Researcher: The target is the sulfurtransferase TusA from Gammaproteobacteria: MPDRILDASGLHCPMPLLKTKLELNGMSPGQELEVIATDAGSARDIPAFLKLSSHELMSSSEADGCYHFVIRCGQR

The starting nanobody, numbered sequentially, is: QVQLVESGGGLVQAGGSLRLSCAASGRISSNHANGWFRQAPGKEREFVAAINWRTGRTYYADSVKGRFTISRDNAKNTVYLQMNSLKPEDTAVYYCAANEDYYVIIRRESDADYWGQGTQVTVSS

A model of the two together, with the target as the first chain:
Amino acid sequence: MPDRILDASGLHCPMPLLKTKLELNGMSPGQELEVIATDAGSARDIPAFLKLSSHELMSSSEADGCYHFVIRCGQR
Amino acid sequence: QVQLVESGGGLVQAGGSLRLSCAASGRISSNHANGWFRQAPGKEREFVAAINWRTGRTYYADSVKGRFTISRDNAKNTVYLQMNSLKPEDTAVYYCAANEDYYVIIRRESDADYWGQGTQVTVSS
């Protein structure tokens, strides 16, 4: 069960990524964020951002026309 | 300013049904996330159900799945909790919750910015 769920369905790039960053900034390391997005650009941009961050992509899947990401919050 | 008012609580026999309503002052619209929580005597407040106004996507606690239905009426800016097949363990004060960040699903108390005063639901055996 994620600690927080961000439903960014219907939003277009860059909004799902920006909201993901905002939520992670308000979370503690080790907490999990689930992000739901429907934008194909987000399927590219969110993982790309995570590679350059301290956050960890725990899972990535597509179901019911939605992209689902589970992200573990990292922190310095 | 957002003020939430719950109604529809009461006394009902086990197996019965009730429908709770949550009306918002200032016409809370589809721009707010909504959830229902409950608190039984001597217990912590627990999650019951949530709805995303934009998408209609719903979430339920395992203990109420299949018995409770959360819904909305955009014309009335009202969120409902239909409670069927009620059991004595459903006895609690039920609270409506809202968050100005309508992209965050209200699953935990910390997800909510606003709370109603609560409405008592009592299920007798």
């Amino acid at each position: 069960m994620p600690d927080r769920i961000l439903d960014a369905s219907g939003l277009h790039c860059p909004m799902p990524l920006l909201k993901t960053k905002l939520e992670l900034n308000g979370m503690s390391p080790g907490q999990e964020l689930e992000v739901i997005a429907t934008d194909a650009g987000s399927a590219r941009d969110i993982p790309a951002f995570l590679k350059l961050s301290s956050h960890e992509l725990m899972s990535s899947s597509e179901a019911d026309g939605c992209y689902h990401f589970v992200i573990r919050c990292g922190q310095r | 300013q957002v003020q939430l008012v719950e109604s529809g609580g009461g006394l009902v026999q086990a197996g019965g049904s009730l429908r709770l309503s949550c009306a918002a002052s200032g016409r809370i619209s589809s721009n707010h996330a909504n959830g229902w929580f409950r608190q039984a005597p001597g217990k912590e407040r627990e999650f019951v159900a949530a709805i995303n106004w934009r998408t209609g996507r719903t979430y339920y606690a395992d203990s109420v799945k299949g018995r409770f239905t959360i819904s909305r009426d955009n014309a009335k800016n009202t969120v409902y909790l239909q409670m069927n097949s009620l059991k004595p363990e459903d006895t609690a004060v039920y609270y409506c919750a809202a968050n100005e960040d309508y992209y965050v699903i209200i699953r935990r108390e910390s997800d909510a910015d606003y709370w109603g005063q609560g409405t008592q639901v009592t299920v007798s055996s």

Modeller: All structures and binding effects here are computed, not measured.

Researcher: The first mutant combines Asn52Ser, Trp53Ala and Thr55Ser in CDR2 with Tyr103Asn in CDR3. Asn52 and Thr55 hydrogen-bond to target Asp7, and Trp53 has no lasting contact. Tyr103 pairs backbones with Asp7 and rests against target Leu11 and Lys19. What happens?

Modeller: This is expected to enhance affinity greatly, and becomes the working design. Both serines still bond to Asp7, while Asn103 keeps the backbone pairing and Lys19 contact. Binder Arg54 trades hydrogen bonds for packing on target Asp7, Ser9 and Leu11. Smaller residues may ease crowding, though no single mutation can take credit.

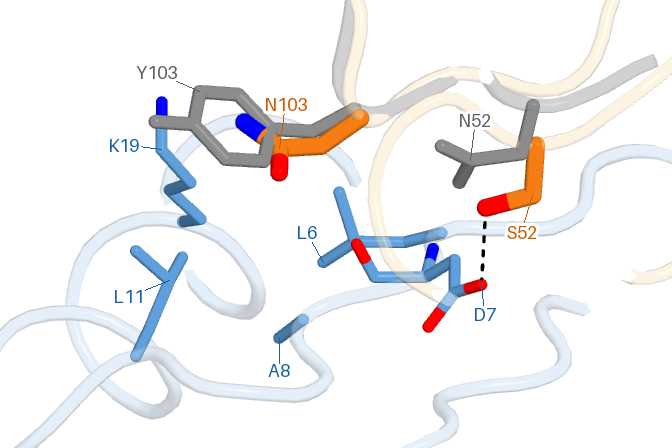
Tyr103Asn and Asn52Ser near Asp7, Leu11 and Lys19, with old side chains gray, new ones orange and target residues blue. Dashes in these pictures mark polar contacts in a single prediction; only those that persist from model to model count as bonds in the text.

Researcher: What about Arg54Pro, replacing that CDR2 arginine against target Asp7, Ser9 and Leu11?

Modeller: It is expected to enhance affinity and is carried forward. Proline covers Asp7 and Ser9, and binder Asn103 gains a hydrogen bond to Asp7's backbone. The rigid ring may steady the loop.

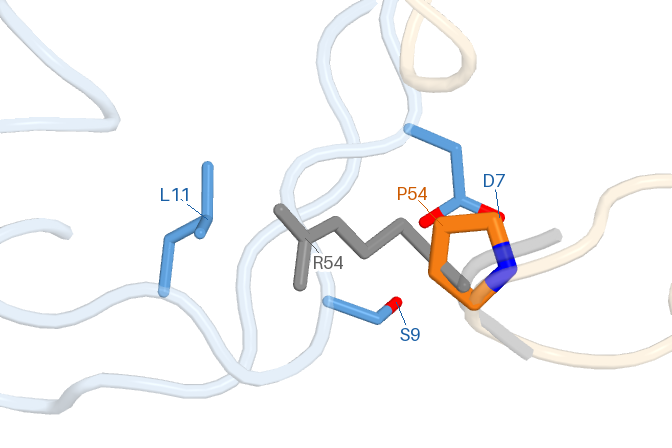
Arg54Pro beside target Asp7, Ser9 and Leu11.

Researcher: And Arg57Asn with Val104Glu? Arg57 in CDR2 lies against target Ile36; Val104 in CDR3 grazes target Arg4, Ile5 and Glu23.

Modeller: The pair is expected to reduce affinity sharply, so the working design stands. No reliable binding arrangement emerges. Glutamate might repel Glu23, but either mutation could be responsible.

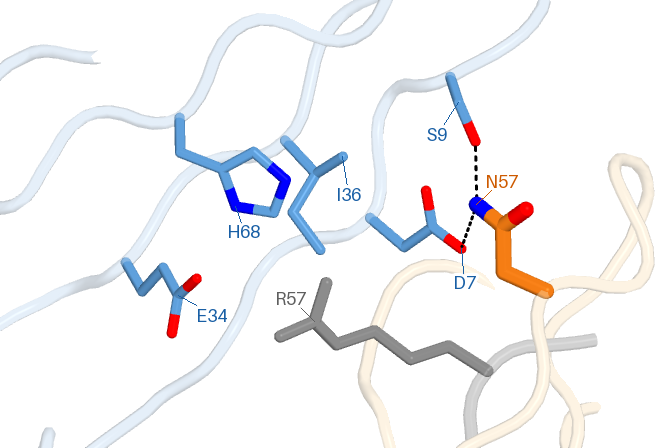
Arg57Asn near target Asp7, Ser9 and Ile36.

Researcher: Take His32Ile in CDR1 with Val104Ile, Ile106Pro and Arg107Ser in CDR3. His32 and Ile106 lack steady contacts, Val104 only brushes the target, and Arg107 leans on target Ile5.

Modeller: We expect a large reduction in affinity. Ile104 packs against target Arg4, Leu6 and Glu23, and Ser107 still meets Ile5, so the contacts don't explain it. Proline might distort CDR3.

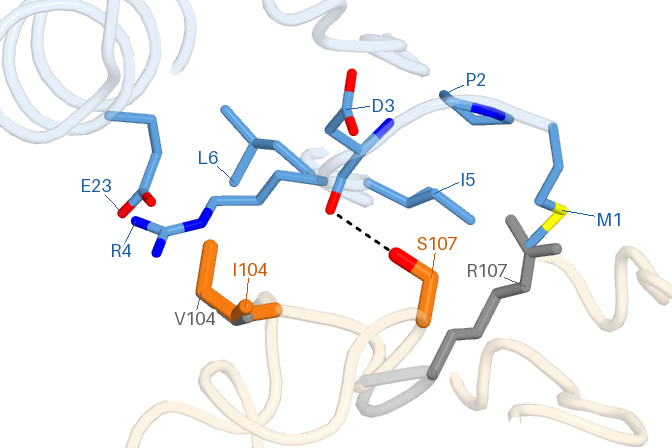
Val104Ile and Arg107Ser near target Arg4, Ile5, Leu6 and Glu23.

Researcher: How do Asp101Asn and Ser110Gly fare in CDR3? Asp101 forms a salt bridge with target Lys19 but sits near the like-charged Glu23; Ser110 skims target Arg4.

Modeller: They are expected to reduce affinity markedly. Asn101 only grazes Glu23 and Gly110 loses contact, although binder Asn103 gains a hydrogen bond to Lys19. The salt bridge may be worth more than the repulsion costs, or glycine may loosen the loop.

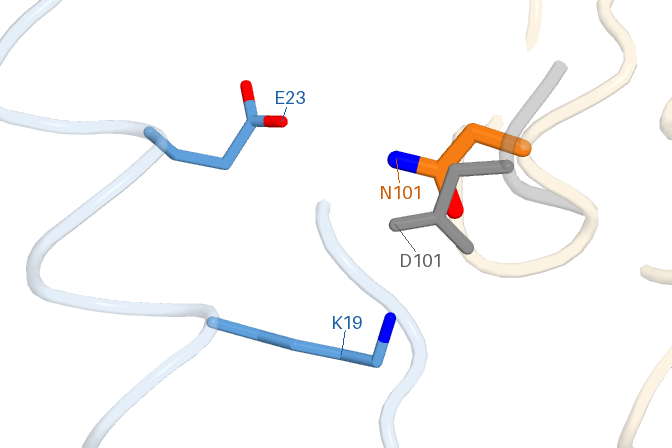
Asp101Asn beside target Lys19 and Glu23.

Researcher: Consider Ser55Gly, Ile105Tyr, Arg107Phe and Arg108Ile. Ser55 bonds to target Asp7. In CDR3, Ile105 pairs backbones with target Ile5 and packs on Ile5 and Asp7, Arg107 touches Ile5, and Arg108 forms a salt bridge with target Asp3.

Modeller: Affinity is expected to fall steeply, and the complex cannot be placed with confidence. Removing partners for both aspartates while adding bulky rings could each contribute.

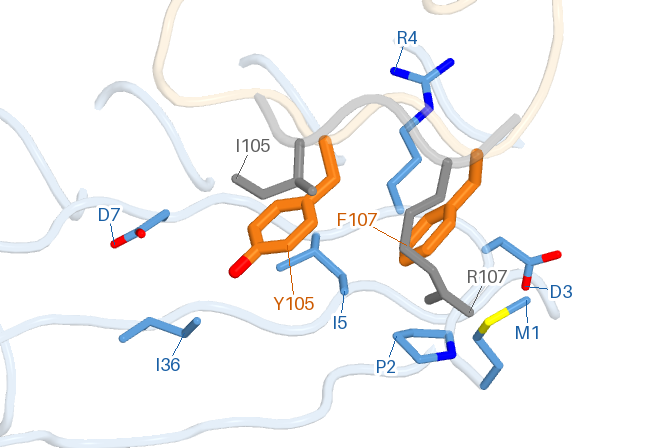
Arg107Phe and Ile105Tyr near target Asp3, Ile5 and Asp7.

Researcher: What of Ser55Met and Tyr59Glu in CDR2, where Ser55 bonds to target Asp7 and Tyr59 covers target Ile5?

Modeller: These are expected to reduce affinity greatly, with no dependable pose. Methionine cannot replace the hydroxyl, and glutamate probably suits hydrophobic Ile5 poorly.

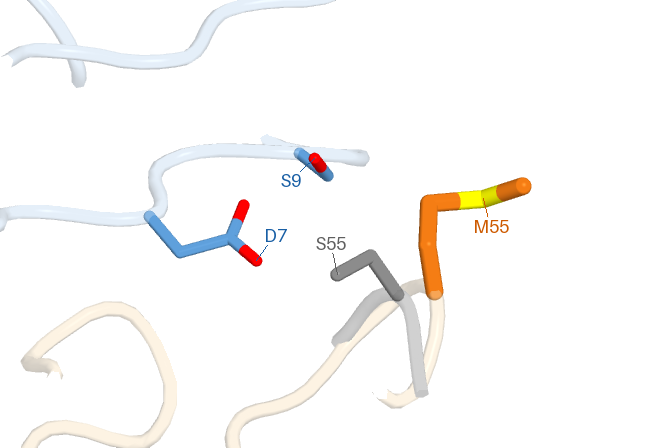
Ser55Met laid onto the earlier design's pose, near target Asp7 and Ser9.

Researcher: Now Arg57Lys, Asn103Lys, Val104Gly and Arg108Ile. On the target, Arg57 touches Ile36, Asn103 holds Asp7's backbone and meets Lys19, Val104 brushes Arg4, Ile5 and Glu23, and Arg108 pairs with Asp3.

Modeller: A severe drop in affinity is expected, and the binding geometry is uncertain. Lysine near Lys19 and the removal of Asp3's partner are both plausible causes.

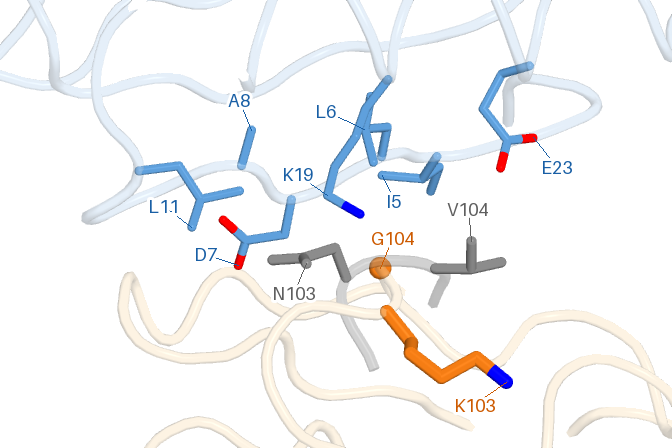
Asn103Lys and Val104Gly near target Asp7, Lys19 and Glu23.

Researcher: What does Tyr59His do alone, given that the tyrosine rests on target Ile5?

Modeller: It is expected to reduce affinity. Histidine scarcely reaches Ile5, though binder Asn103 gains a hydrogen bond to target Lys19. The smaller, more polar ring probably covers that hydrophobic side chain less well.

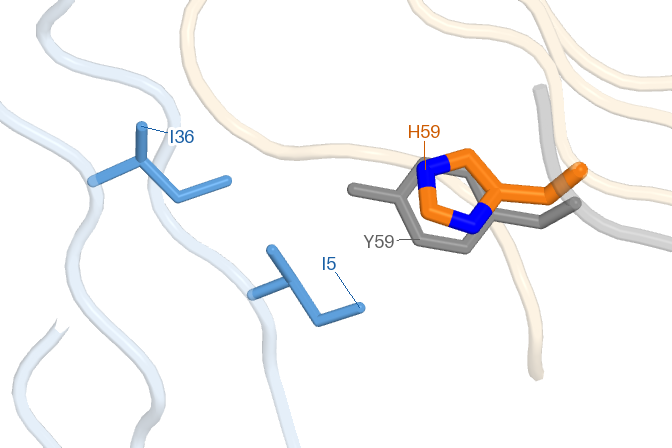
Tyr59His near target Ile5 and Ile36.

Researcher: And Asp101Tyr with Asp111Tyr? These CDR3 aspartates form salt bridges with target Lys19 and Arg4, respectively.

Modeller: Together they are expected to reduce affinity substantially, leaving no trustworthy pose. Neutral, bulky tyrosines presumably cannot complement those positive charges as aspartates do.

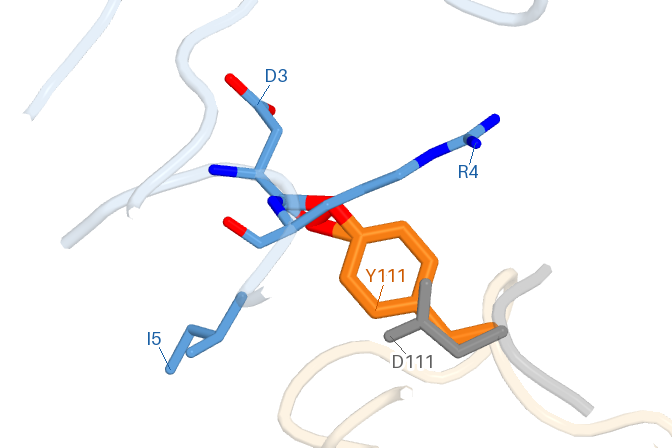
Asp111Tyr near target Asp3, Arg4 and Ile5.

Researcher: Ser52Asn restores the starting residue where serine now hydrogen-bonds to target Asp7. How does it compare?

Modeller: The reversal is expected to reduce affinity heavily, and no clear pose forms. Asparagine bonded to Asp7 in the starting design, so the present loop may simply lack room for it.

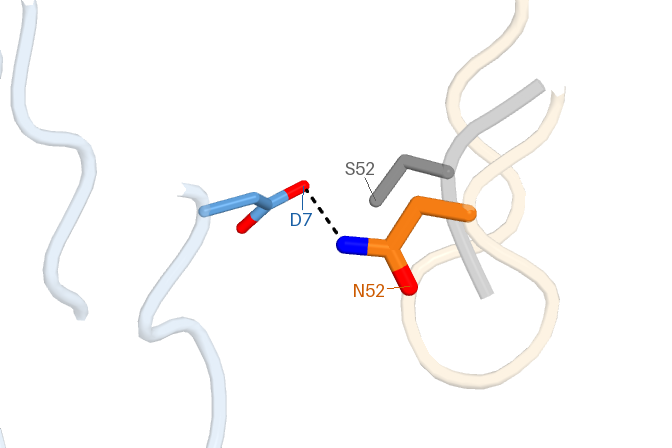
Ser52Asn beside target Asp7.

Researcher: And Ser55Gly by itself, at the other serine bonded to target Asp7?

Modeller: Expect a large loss of affinity, with the nanobody's placement unresolved. Glycine has no hydroxyl and adds flexibility, which suggests that this hydrogen bond helps anchor CDR2.

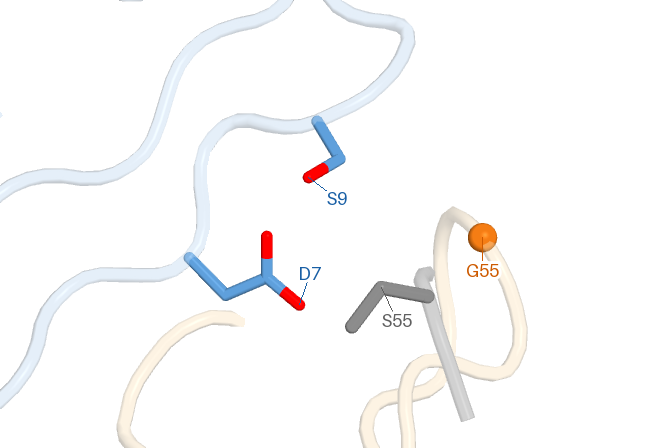
Ser55Gly near target Asp7 and Ser9.

Researcher: Within CDR3, take Asn99Asp, Asp101Ser, Val104Tyr and Arg107Ser. Asn99 and Val104 lightly touch target Arg4, Asp101 pairs with target Lys19, and Arg107 lies on target Ile5.

Modeller: This mutant is expected to reduce affinity sharply and yields no convincing complex. Losing the salt bridge or crowding position 104 could matter, but the effects cannot be separated.

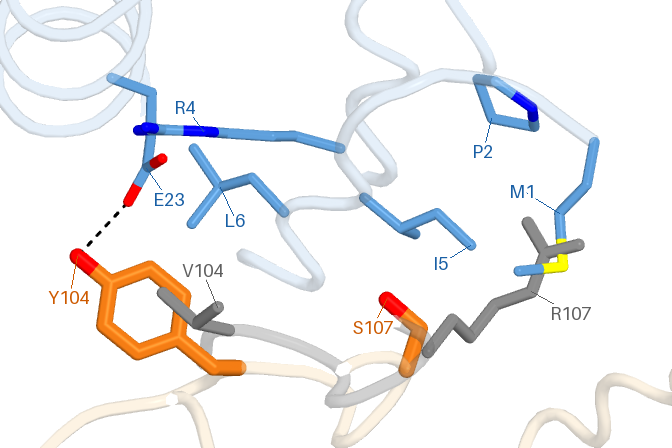
Val104Tyr and Arg107Ser near target Arg4, Ile5 and Glu23.

Researcher: What about Pro54Thr with Asp101Gln? Pro54 sits against target Asp7 and Ser9, and Asp101 lies between target Lys19 and Glu23.

Modeller: They are expected to reduce affinity. Yet Thr54 hydrogen-bonds to Asp7, Gln101 to Glu23, and binder Asn103 to Lys19. These bonds apparently don't repay the loss of proline's rigidity, the salt bridge, or both.

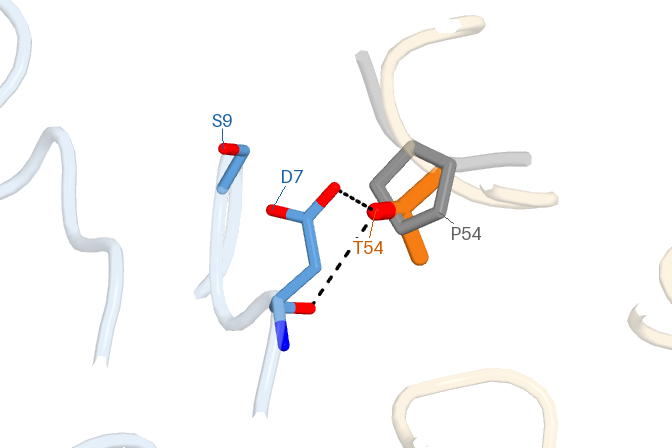
Pro54Thr beside target Asp7 and Ser9.

Researcher: How about Asn103Lys alone? The asparagine bonds to target Asp7's backbone and packs against target Lys19.

Modeller: Affinity is expected to drop greatly, with no credible pose. Neutral tyrosine and asparagine both fit here, so repulsion from Lys19 is a likely explanation.

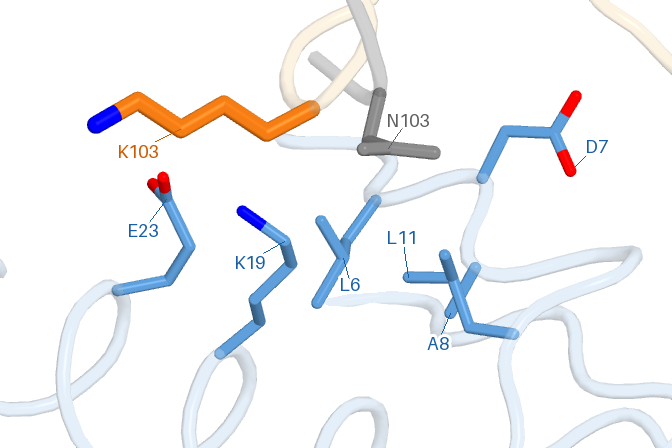
Asn103Lys near target Asp7, Leu11 and Lys19.

Researcher: Consider Asn34Thr in CDR1 with Val104Ile. Asn34 has no steady target contact, and Val104 just reaches target Arg4, Ile5 and Glu23.

Modeller: This pair is expected to enhance affinity and becomes the working design. Ile104 packs against target Arg4, Leu6 and Glu23, while Thr34 makes no lasting contact and binder Pro54 leaves target Ser9. Isoleucine may fill the space better, but it also appeared in a much poorer mutant, and Thr34 could contribute indirectly.

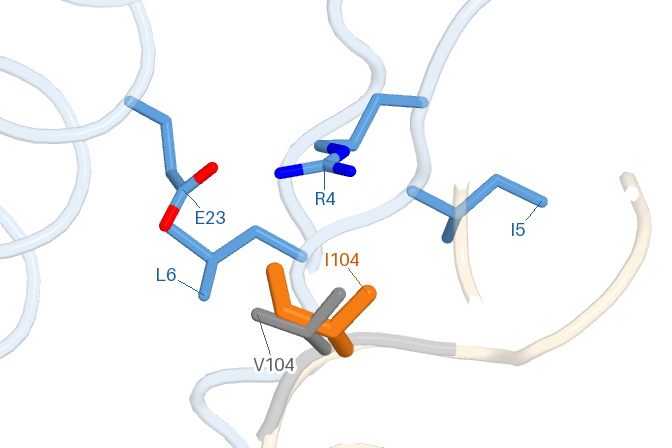
Val104Ile among target Arg4, Ile5, Leu6 and Glu23.

Researcher: And His32Leu with Ile105Val? His32 has no stable contact; Ile105 pairs backbones with target Ile5 and packs on Ile5 and Asp7.

Modeller: They are expected to reduce affinity considerably. Val105 keeps Ile5 but loses Asp7, binder Tyr59 leaves Ile5, and binder Asp101 loses its salt bridge. The shorter side chain may loosen the interface, or replacing His32 may unsettle the loops.

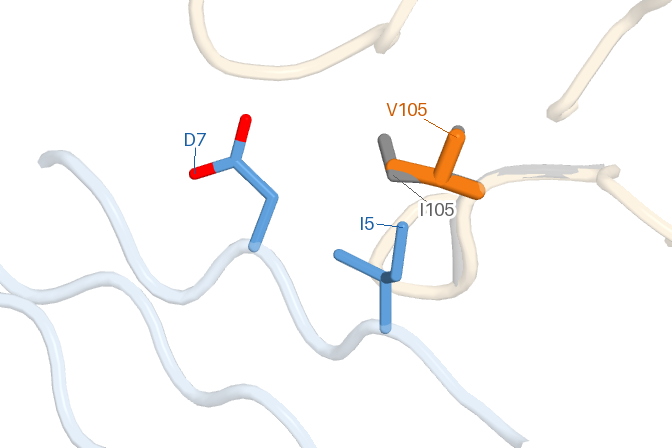
Ile105Val beside target Ile5 and Asp7.

Researcher: What about Asn99Ser, at a CDR3 position that now has no steady target contact?

Modeller: It is expected to reduce affinity greatly. Ser99 makes no contact either, but binder Asp101 loses its salt bridge to target Lys19, and binder Ser110 its backbone hydrogen bond to target Arg4. Asn99 probably supports the loop's shape.

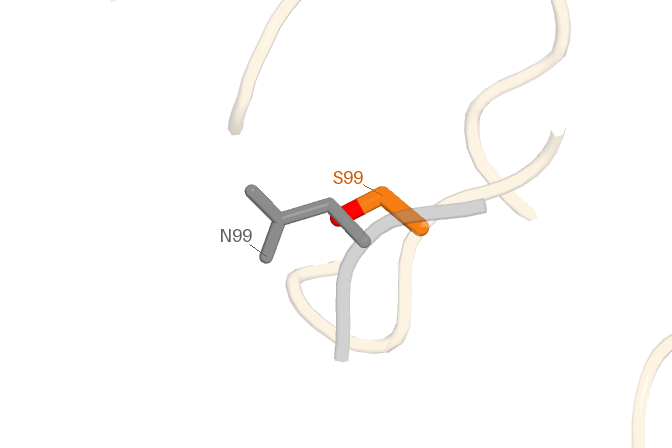
Asn99Ser, with no target residue close enough to draw.

Researcher: Take Ser55Val, Arg57Leu, Ser110Glu and Asp111Ser. Ser55 bonds to target Asp7, Arg57 brushes target Asp7, Ile36 and Cys66, and Ser110's backbone and Asp111's charge hold target Arg4.

Modeller: A large reduction in affinity is expected, without a well-defined pose. Removing polar partners from both Asp7 and Arg4 may be responsible.

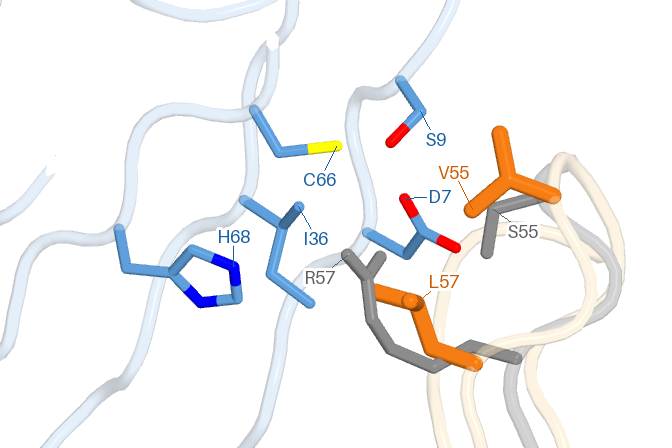
Arg57Leu and Ser55Val near target Asp7, Ser9, Ile36 and Cys66.

Researcher: Which design comes out best?

Modeller: The one carrying Asn34Thr, Asn52Ser, Trp53Ala, Arg54Pro, Thr55Ser, Tyr103Asn and Val104Ile. Its interface is confidently modelled, and it is expected to enhance affinity greatly over the start: QVQLVESGGGLVQAGGSLRLSCAASGRISSNHATGWFRQAPGKEREFVAAISAPSGRTYYADSVKGRFTISRDNAKNTVYLQMNSLKPEDTAVYYCAANEDYNIIIRRESDADYWGQGTQVTVSS

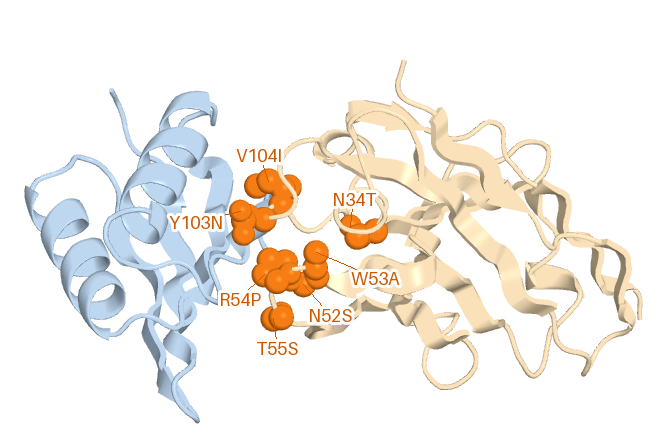
The final complex, with the target pale blue, the binder pale orange and side chains differing from the start as orange spheres.

Researcher: So what does this target want from a binder?

Modeller: The predictions favor gripping the target's strand from Arg4 to Asp7 through backbone pairing at binder positions 103 and 105. Around Asp7, they favor small hydroxyl side chains at 52 and 55, with proline at 54. Hydrophobic packing comes from Tyr59 and Ile105 on target Ile5, and Ile104 on target Leu6. Complementary charges surround this core: binder Asp101 with Lys19, Asp111 with Arg4, and Arg108 with Asp3, though these were only mutated in combinations.

They disfavor a larger residue at 52, losing the hydroxyl at 55, a smaller polar ring at 59, and positive charge at 103, where neutral asparagine fits. They also favor keeping Asn99, since a residue can apparently support the interface without touching the target.